User: The target is a bacterial HEPN domain-containing protein.

Target sequence: MEIAKANESLNAAEHCYTEGLYNSSVSRAYYSMYQAAQAALEAAGLKRAEWTHGGLHATFANELTRRRKLYSSFLARDLNVVQDLRHTADYRDSDVSKRQATRALAKAREFVSLIKKGMSNG

Starting minibinder: MSIEDVELDEEDDKAFSAAAKVYGKLMDEGIPFNEENFVKEMVKLGYSEDSASAIYTVYKIRFFLDPNAEENKKAYLEALEKFRASR

Backbone model:
């Protein structure tokens, strides 16, 4: 996974947000974080042929934030929070608000930025 | 004090590892993340219901809630002590 693909997903999330498409914006924000987390795992030597979402979340939290302490556990929390918001948005009676999308985008920007820094300092 | 500064012993660490995997399993299976579903999975891994319930609280606060809120810090420390007492 190239970290630049996380930037492309983040740009798509910003575009959806500007268009008022808040469910789509959060979905793209989560995907940018997922791609960045995958890139960080691969840089740490933890590449898999395929990740499930749960497998990636568990491995990122356990290996990169808790055991190796390469990243703050707050990044694992933010990954969980934005995923949970995205999952809620998949149900018709739980649309994402502008405020929620704004916060999810902020989390995604910080997440991708800190992963880039962590990979460059290695 | 941040809850990230709280020292985790080896058994705490194993429980956090298991909790992350259970959360990931529930996510992949499309099963809601809640105490009931989490405890059922942790019991399959050999944890008592009391230990699993305490770990649910610890994990939820650390990985879903605001850990800087004073009520959450208090609940986290209490749940961690309950886990340590029950294992």

Reply: All structures and binding outcomes here are computed predictions, not measurements.

User: What does Ala20Gln + Asp28Ala do to the binder?

Reply: It brings a large predicted loss, with no reliable pose. In the binder's first helix, Ala20 rests on target Ala58, while Asp28 hydrogen-bonds to target Thr52 and the backbone of His53 and Gly54. Alanine cannot make those side-chain bonds, a plausible cause, though Gln20 may contribute. The starting design remains the baseline.

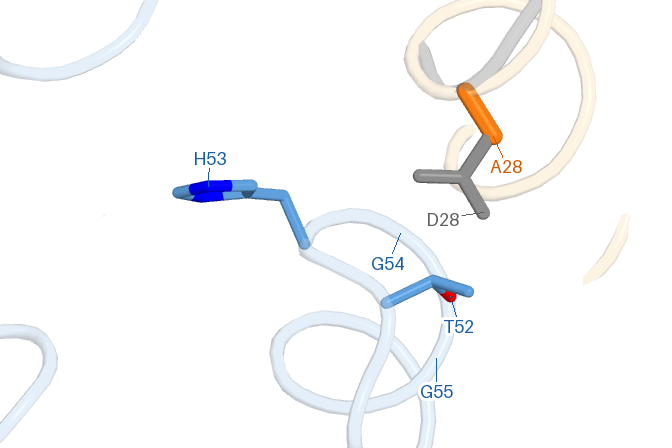
Asp28Ala overlaid on the baseline pose near target Thr52, His53 and Gly54, with the old side chain gray, the new orange and target residues blue. Dashes in these pictures mark polar contacts in a single prediction; a bond that most other predictions lack is treated as absent in the text.

User: What about Glu4Lys + Met27Glu?

Reply: This mutant scores far below the baseline and has no dependable pose. The binder's Glu4, in a loop, hydrogen-bonds to target Ser72 and Ser73, and its Met27 lies against target His53, Gly54, His57 and Gln83. Reversing one charge or burying another could each be costly.

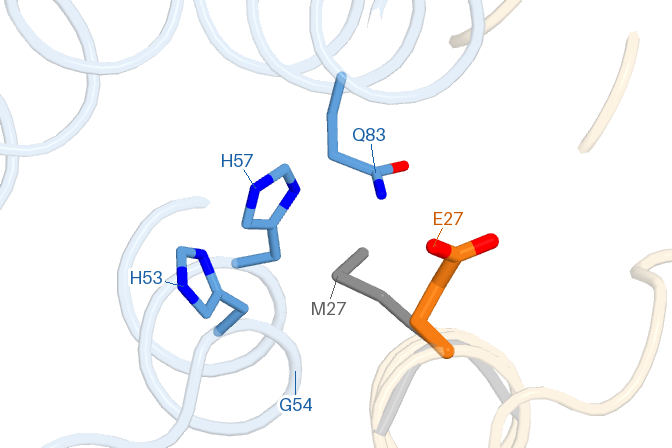
Met27Glu overlaid on the baseline pose near target His53, Gly54, His57 and Gln83.

User: And Met27Glu + Phe63Ile?

Reply: It is predicted to bind far more weakly, again without a settled pose. Phe63, in the binder's third helix, covers target Ser73 and Ala76, which shorter, branched isoleucine may struggle to do. Glu27 is shared with the previous mutant and so is suspect, but it is never tested alone.

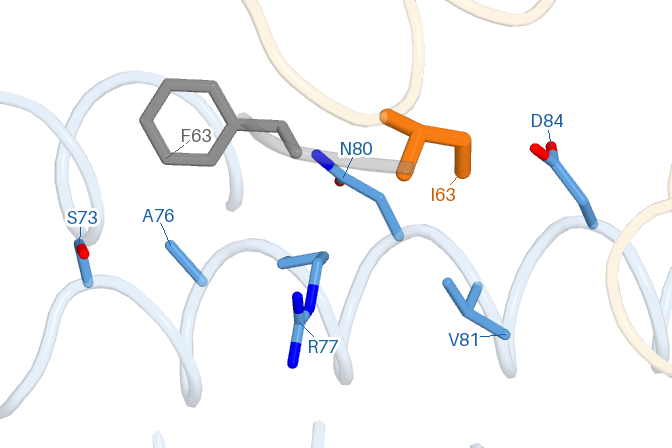
Phe63Ile near target Ser73, Ala76, Arg77 and Asn80.

User: How does Glu4Leu + Asp13Tyr fare?

Reply: The predicted effect is strongly negative, and the pose is uncertain. Leucine cannot reproduce binder Glu4's side-chain hydrogen bonds, and tyrosine lacks the charge for binder Asp13's salt bridge to target Arg66. Either loss could matter.

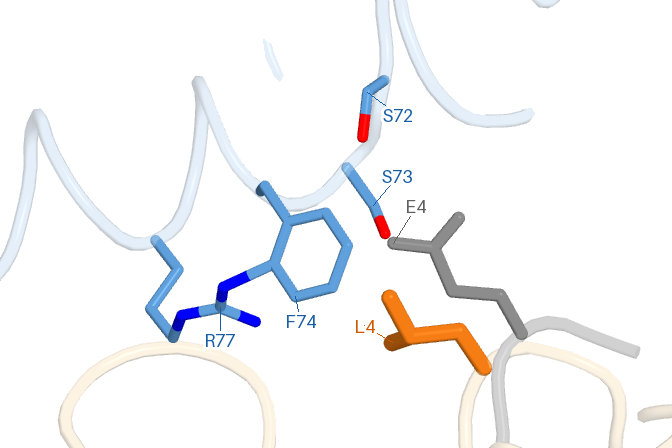
Glu4Leu near target Ser72, Ser73, Phe74 and Arg77.

User: What happens with Met27Arg + Leu65Ile?

Reply: It is expected to be a much weaker binder, with no convincing placement. The binder's loop residue Leu65 only grazes target Arg77, so suspicion falls more on Arg27. The snug site around Met27 may tolerate neither sign of charge.

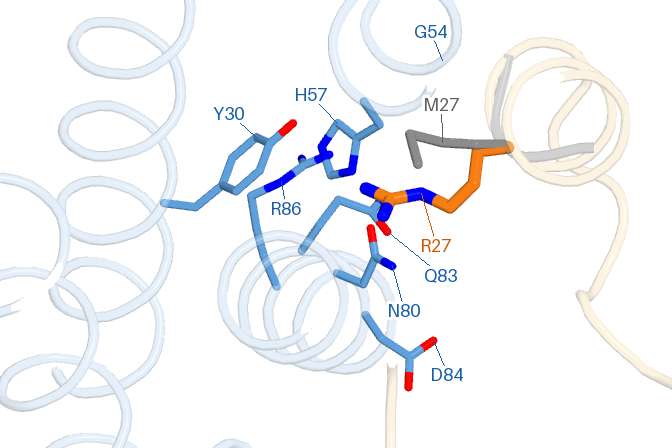
Met27Arg overlaid on the baseline pose near target Gly54, His57, Gln83 and Asp84.

User: And Asp13Lys + Ser17Val?

Reply: That is a large predicted loss, leaving no reliable pose. The binder's Ser17 hydrogen-bonds to target Arg66 and Arg67, and through its backbone to Asn62. Valine removes the hydroxyl, while Lys13 swaps a salt-bridge partner for a like charge. Both plausibly suit this arginine-rich patch poorly.

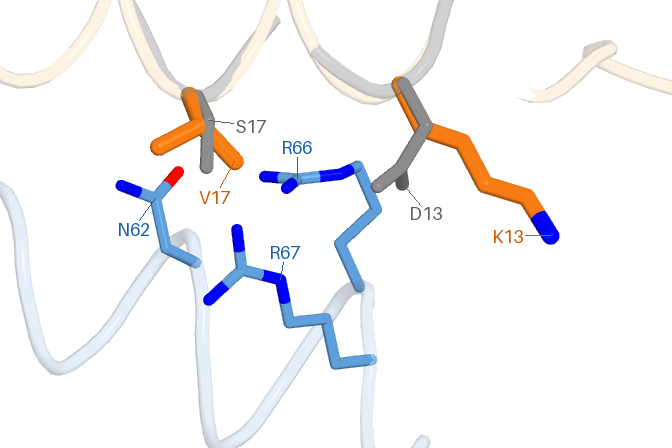
Ser17Val and Asp13Lys overlaid on the baseline pose near target Asn62, Arg66 and Arg67.

User: What does Glu35Gln + Arg62Glu do?

Reply: It scores above the baseline and replaces it. Binder position 35, in the second helix, has no lasting target contact either way. Binder Arg62 only brushes target Ser73 and Arg77, whereas Glu62 makes a backbone hydrogen bond to Arg77. Removing a positive charge near that arginine may help, though neither replacement is isolated. The gain comes despite binder Glu4 losing its bond to target Ser73 and binder Pro67 leaving target Phe74.

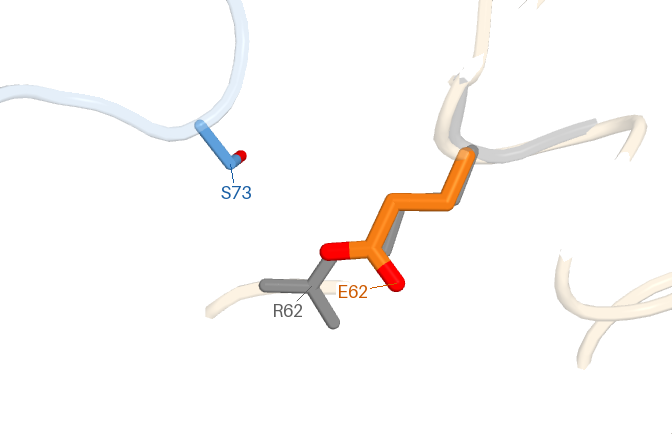
Arg62Glu near target Ser73.

User: How about Gly24Gln + Phe64Gln?

Reply: This is predicted to bind far more weakly than the new baseline, with no trustworthy pose. Binder Gly24 just meets target Gly54, where a long side chain may not fit. Gln64 also gives up the binder ring that rests on target Asn80.

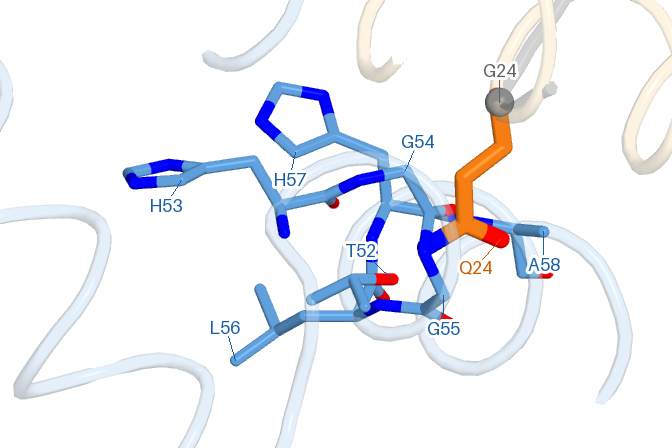
Gly24Gln overlaid on the baseline pose near target His53, Gly54, Gly55 and His57.

User: And Glu62Asp + Phe64Ala?

Reply: The predicted effect is negative. The binder's Asp62 only skims target Arg77, without the backbone hydrogen bond, and its Ala64 loses target Asn80 and merely brushes Val81. Both shortened side chains engage less, so either may be responsible.

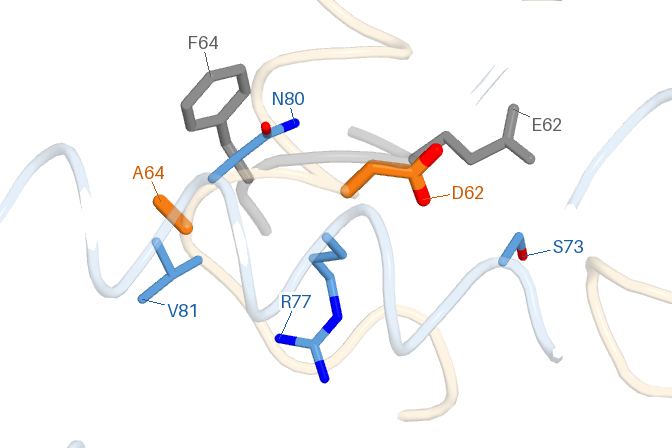
Glu62Asp and Phe64Ala near target Ser73, Arg77, Asn80 and Val81.

User: What comes of Ala20Phe + Phe64Val?

Reply: The prediction is essentially unchanged, so the baseline stays. Binder Phe20 extends from target Ala58 to Ala61, Asn62 and Arg66, while binder Val64 loses target Asn80 and only grazes Arg77. Binder Glu4 regains its bond to target Ser73, and binder Ser17 loses its backbone bond to target Asn62. Gains and losses may cancel, but position 20 evidently has room for a ring.

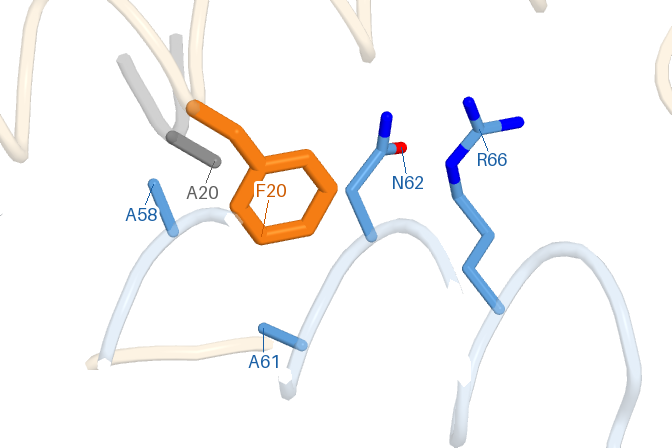
Ala20Phe near target Ala58, Ala61, Asn62 and Arg66.

User: And Phe16Tyr + Leu65Pro?

Reply: It scores far below the baseline, and its pose is unresolved. Binder Phe16 lies against target Arg66, which tyrosine could in principle do too. Proline might distort the binder loop beside target Arg77, but the contacts do not establish a cause.

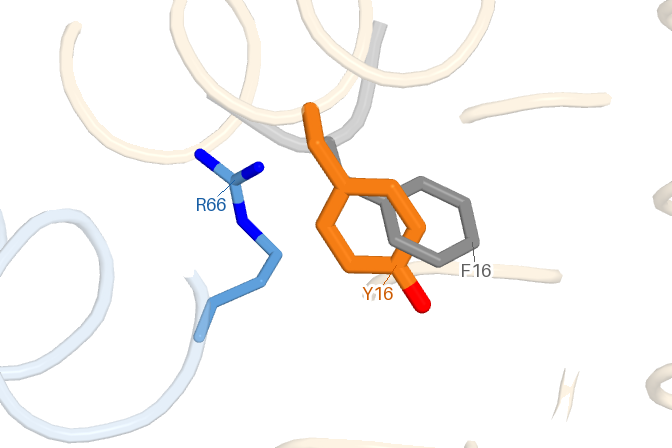
Phe16Tyr near target Arg66.

User: What about Gly24Tyr + Glu62Asn?

Reply: A much weaker binder is expected, with no dependable pose. Like glutamine, tyrosine at binder position 24 may crowd target Gly54. Asn62 could also cost the binder its backbone bond to target Arg77.

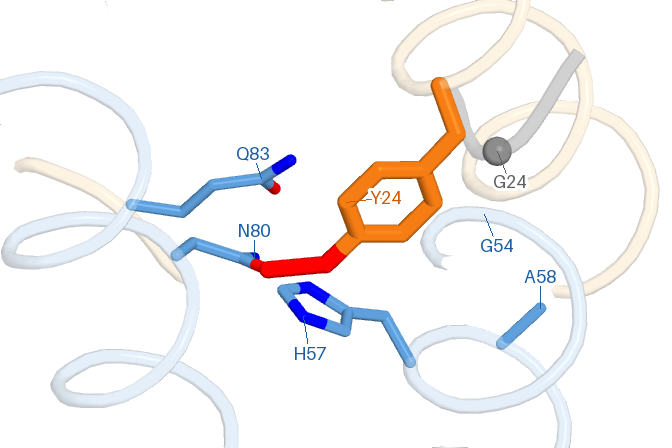
Gly24Tyr near target Gly54, His57, Ala58, Asn80 and Gln83.

User: How does Ser17Thr + Glu62Gln do?

Reply: It is predicted to bind more tightly and becomes the baseline. Binder Thr17 keeps a hydroxyl, unlike valine, and hydrogen-bonds to target Asn62 and Arg66, where serine in the outgoing baseline reaches Asn62 and Arg67. Binder Gln62 gives up the backbone bond, only brushing target Ser73 and Arg77. Meanwhile, binder Glu4 gains hydrogen bonds to target Lys69 and Ser73.

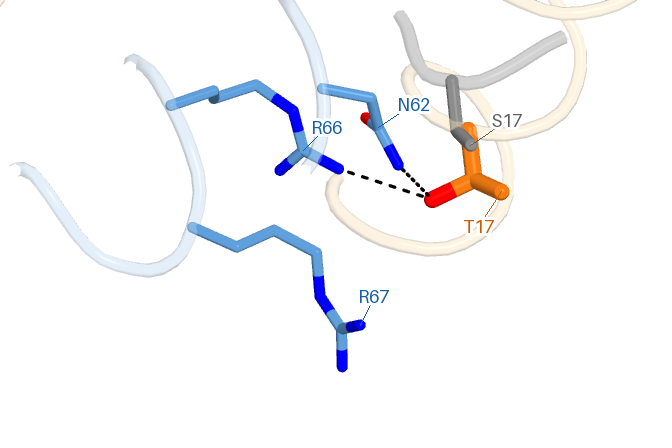
Ser17Thr near target Asn62, Arg66 and Arg67.

User: And Ser2Asn + Gln62Glu?

Reply: It scores about level with the baseline, which stays. Binder position 2 has no persistent target contact either way. Binder Glu62 rests on target Ser73 and restores the backbone bond to Arg77, while binder Pro67 loses target Phe74. Glutamate and glutamine thus look similarly acceptable, suggesting that Thr17 drives the previous gain.

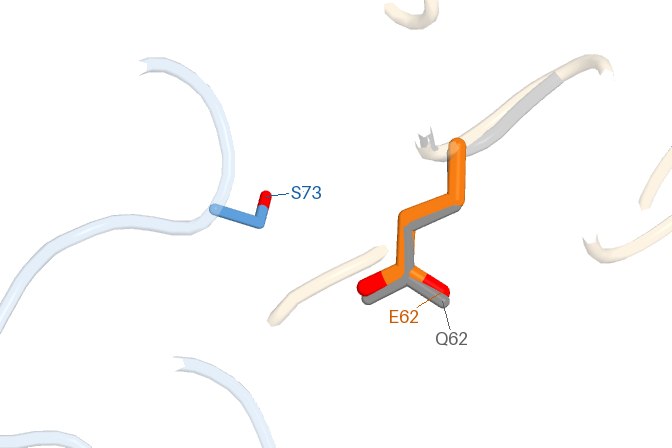
Gln62Glu near target Ser73.

User: What does Met27Ala + Leu65His do?

Reply: It gives a large predicted loss. Binder Ala27 just reaches target Gly54, abandoning methionine's contacts with His53, His57 and Gln83. Binder His65 keeps the backbone bond that Leu65 now makes to target Arg77, so the emptied site at 27 is the likelier cause. The binder also loses Asp13's backbone bond to target Arg66 and Ala20's contact with target Ala58.

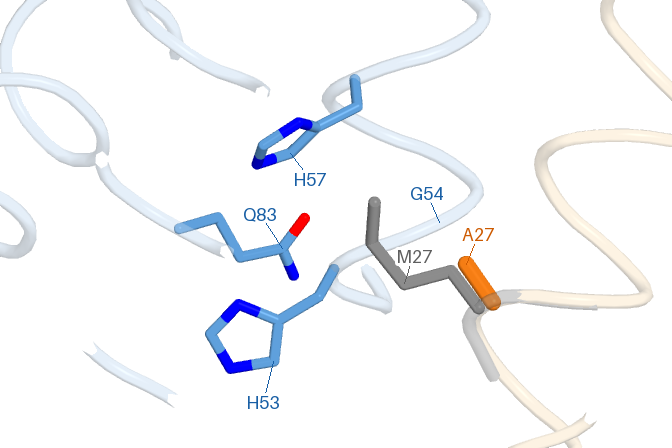
Met27Ala near target His53, Gly54, His57 and Gln83.

User: And Val58Ala + Glu78Lys?

Reply: This is a predicted gain, and both replacements join the baseline. Neither position, in the binder's third and fourth helices respectively, holds a steady target contact before or after, so the contacts do not explain it.

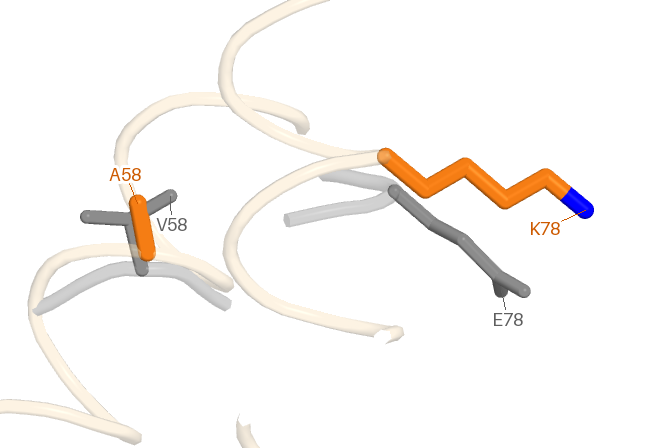
Val58Ala and Glu78Lys, with no target residue close enough to be drawn.

User: Which design is best overall?

Reply: The one carrying Ser17Thr + Glu35Gln + Val58Ala + Arg62Gln + Glu78Lys. It is expected to be a much stronger binder than the start, with a confidently modelled interface.

Its sequence: MSIEDVELDEEDDKAFTAAAKVYGKLMDEGIPFNQENFVKEMVKLGYSEDSASAIYTAYKIQFFLDPNAEENKKAYLKALEKFRASR

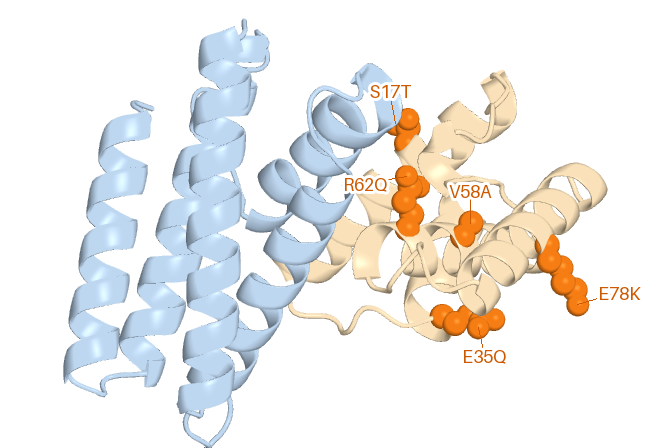
The final complex, with the target pale blue, the binder pale orange and side chains that differ from the start as orange spheres.

User: What does this target want from a binder?

Reply: Replacements come in pairs here, so the lessons are inferences. Along the binder's first helix, the predictions favor an acid at 13 and a hydroxyl at 17, preferably threonine, facing target Arg66, Arg67 and Asn62, with Phe16 against Arg66. Binder position 20 accepts alanine or phenylalanine over target Ala58. Further along, they favor the binder's tiny Gly24, its long, uncharged Met27 against target His53, Gly54, His57 and Gln83, and its Asp28 bonding to target Thr52. Binder Tyr23, never varied, contacts target Asn80.

Elsewhere on the binder, they favor Glu4 beside target Ser73, glutamine or glutamate at 62, and Phe63 and Phe64 over target Ser73, Ala76 and Asn80, although Val64 is tolerated alongside Phe20. The binder backbone at 65 bonds to target Arg77.

The predictions argue against a charged or very small residue at binder position 27, bulk at 24, a positive charge facing the target's arginines, and removing the acids at 4, 13 and 28.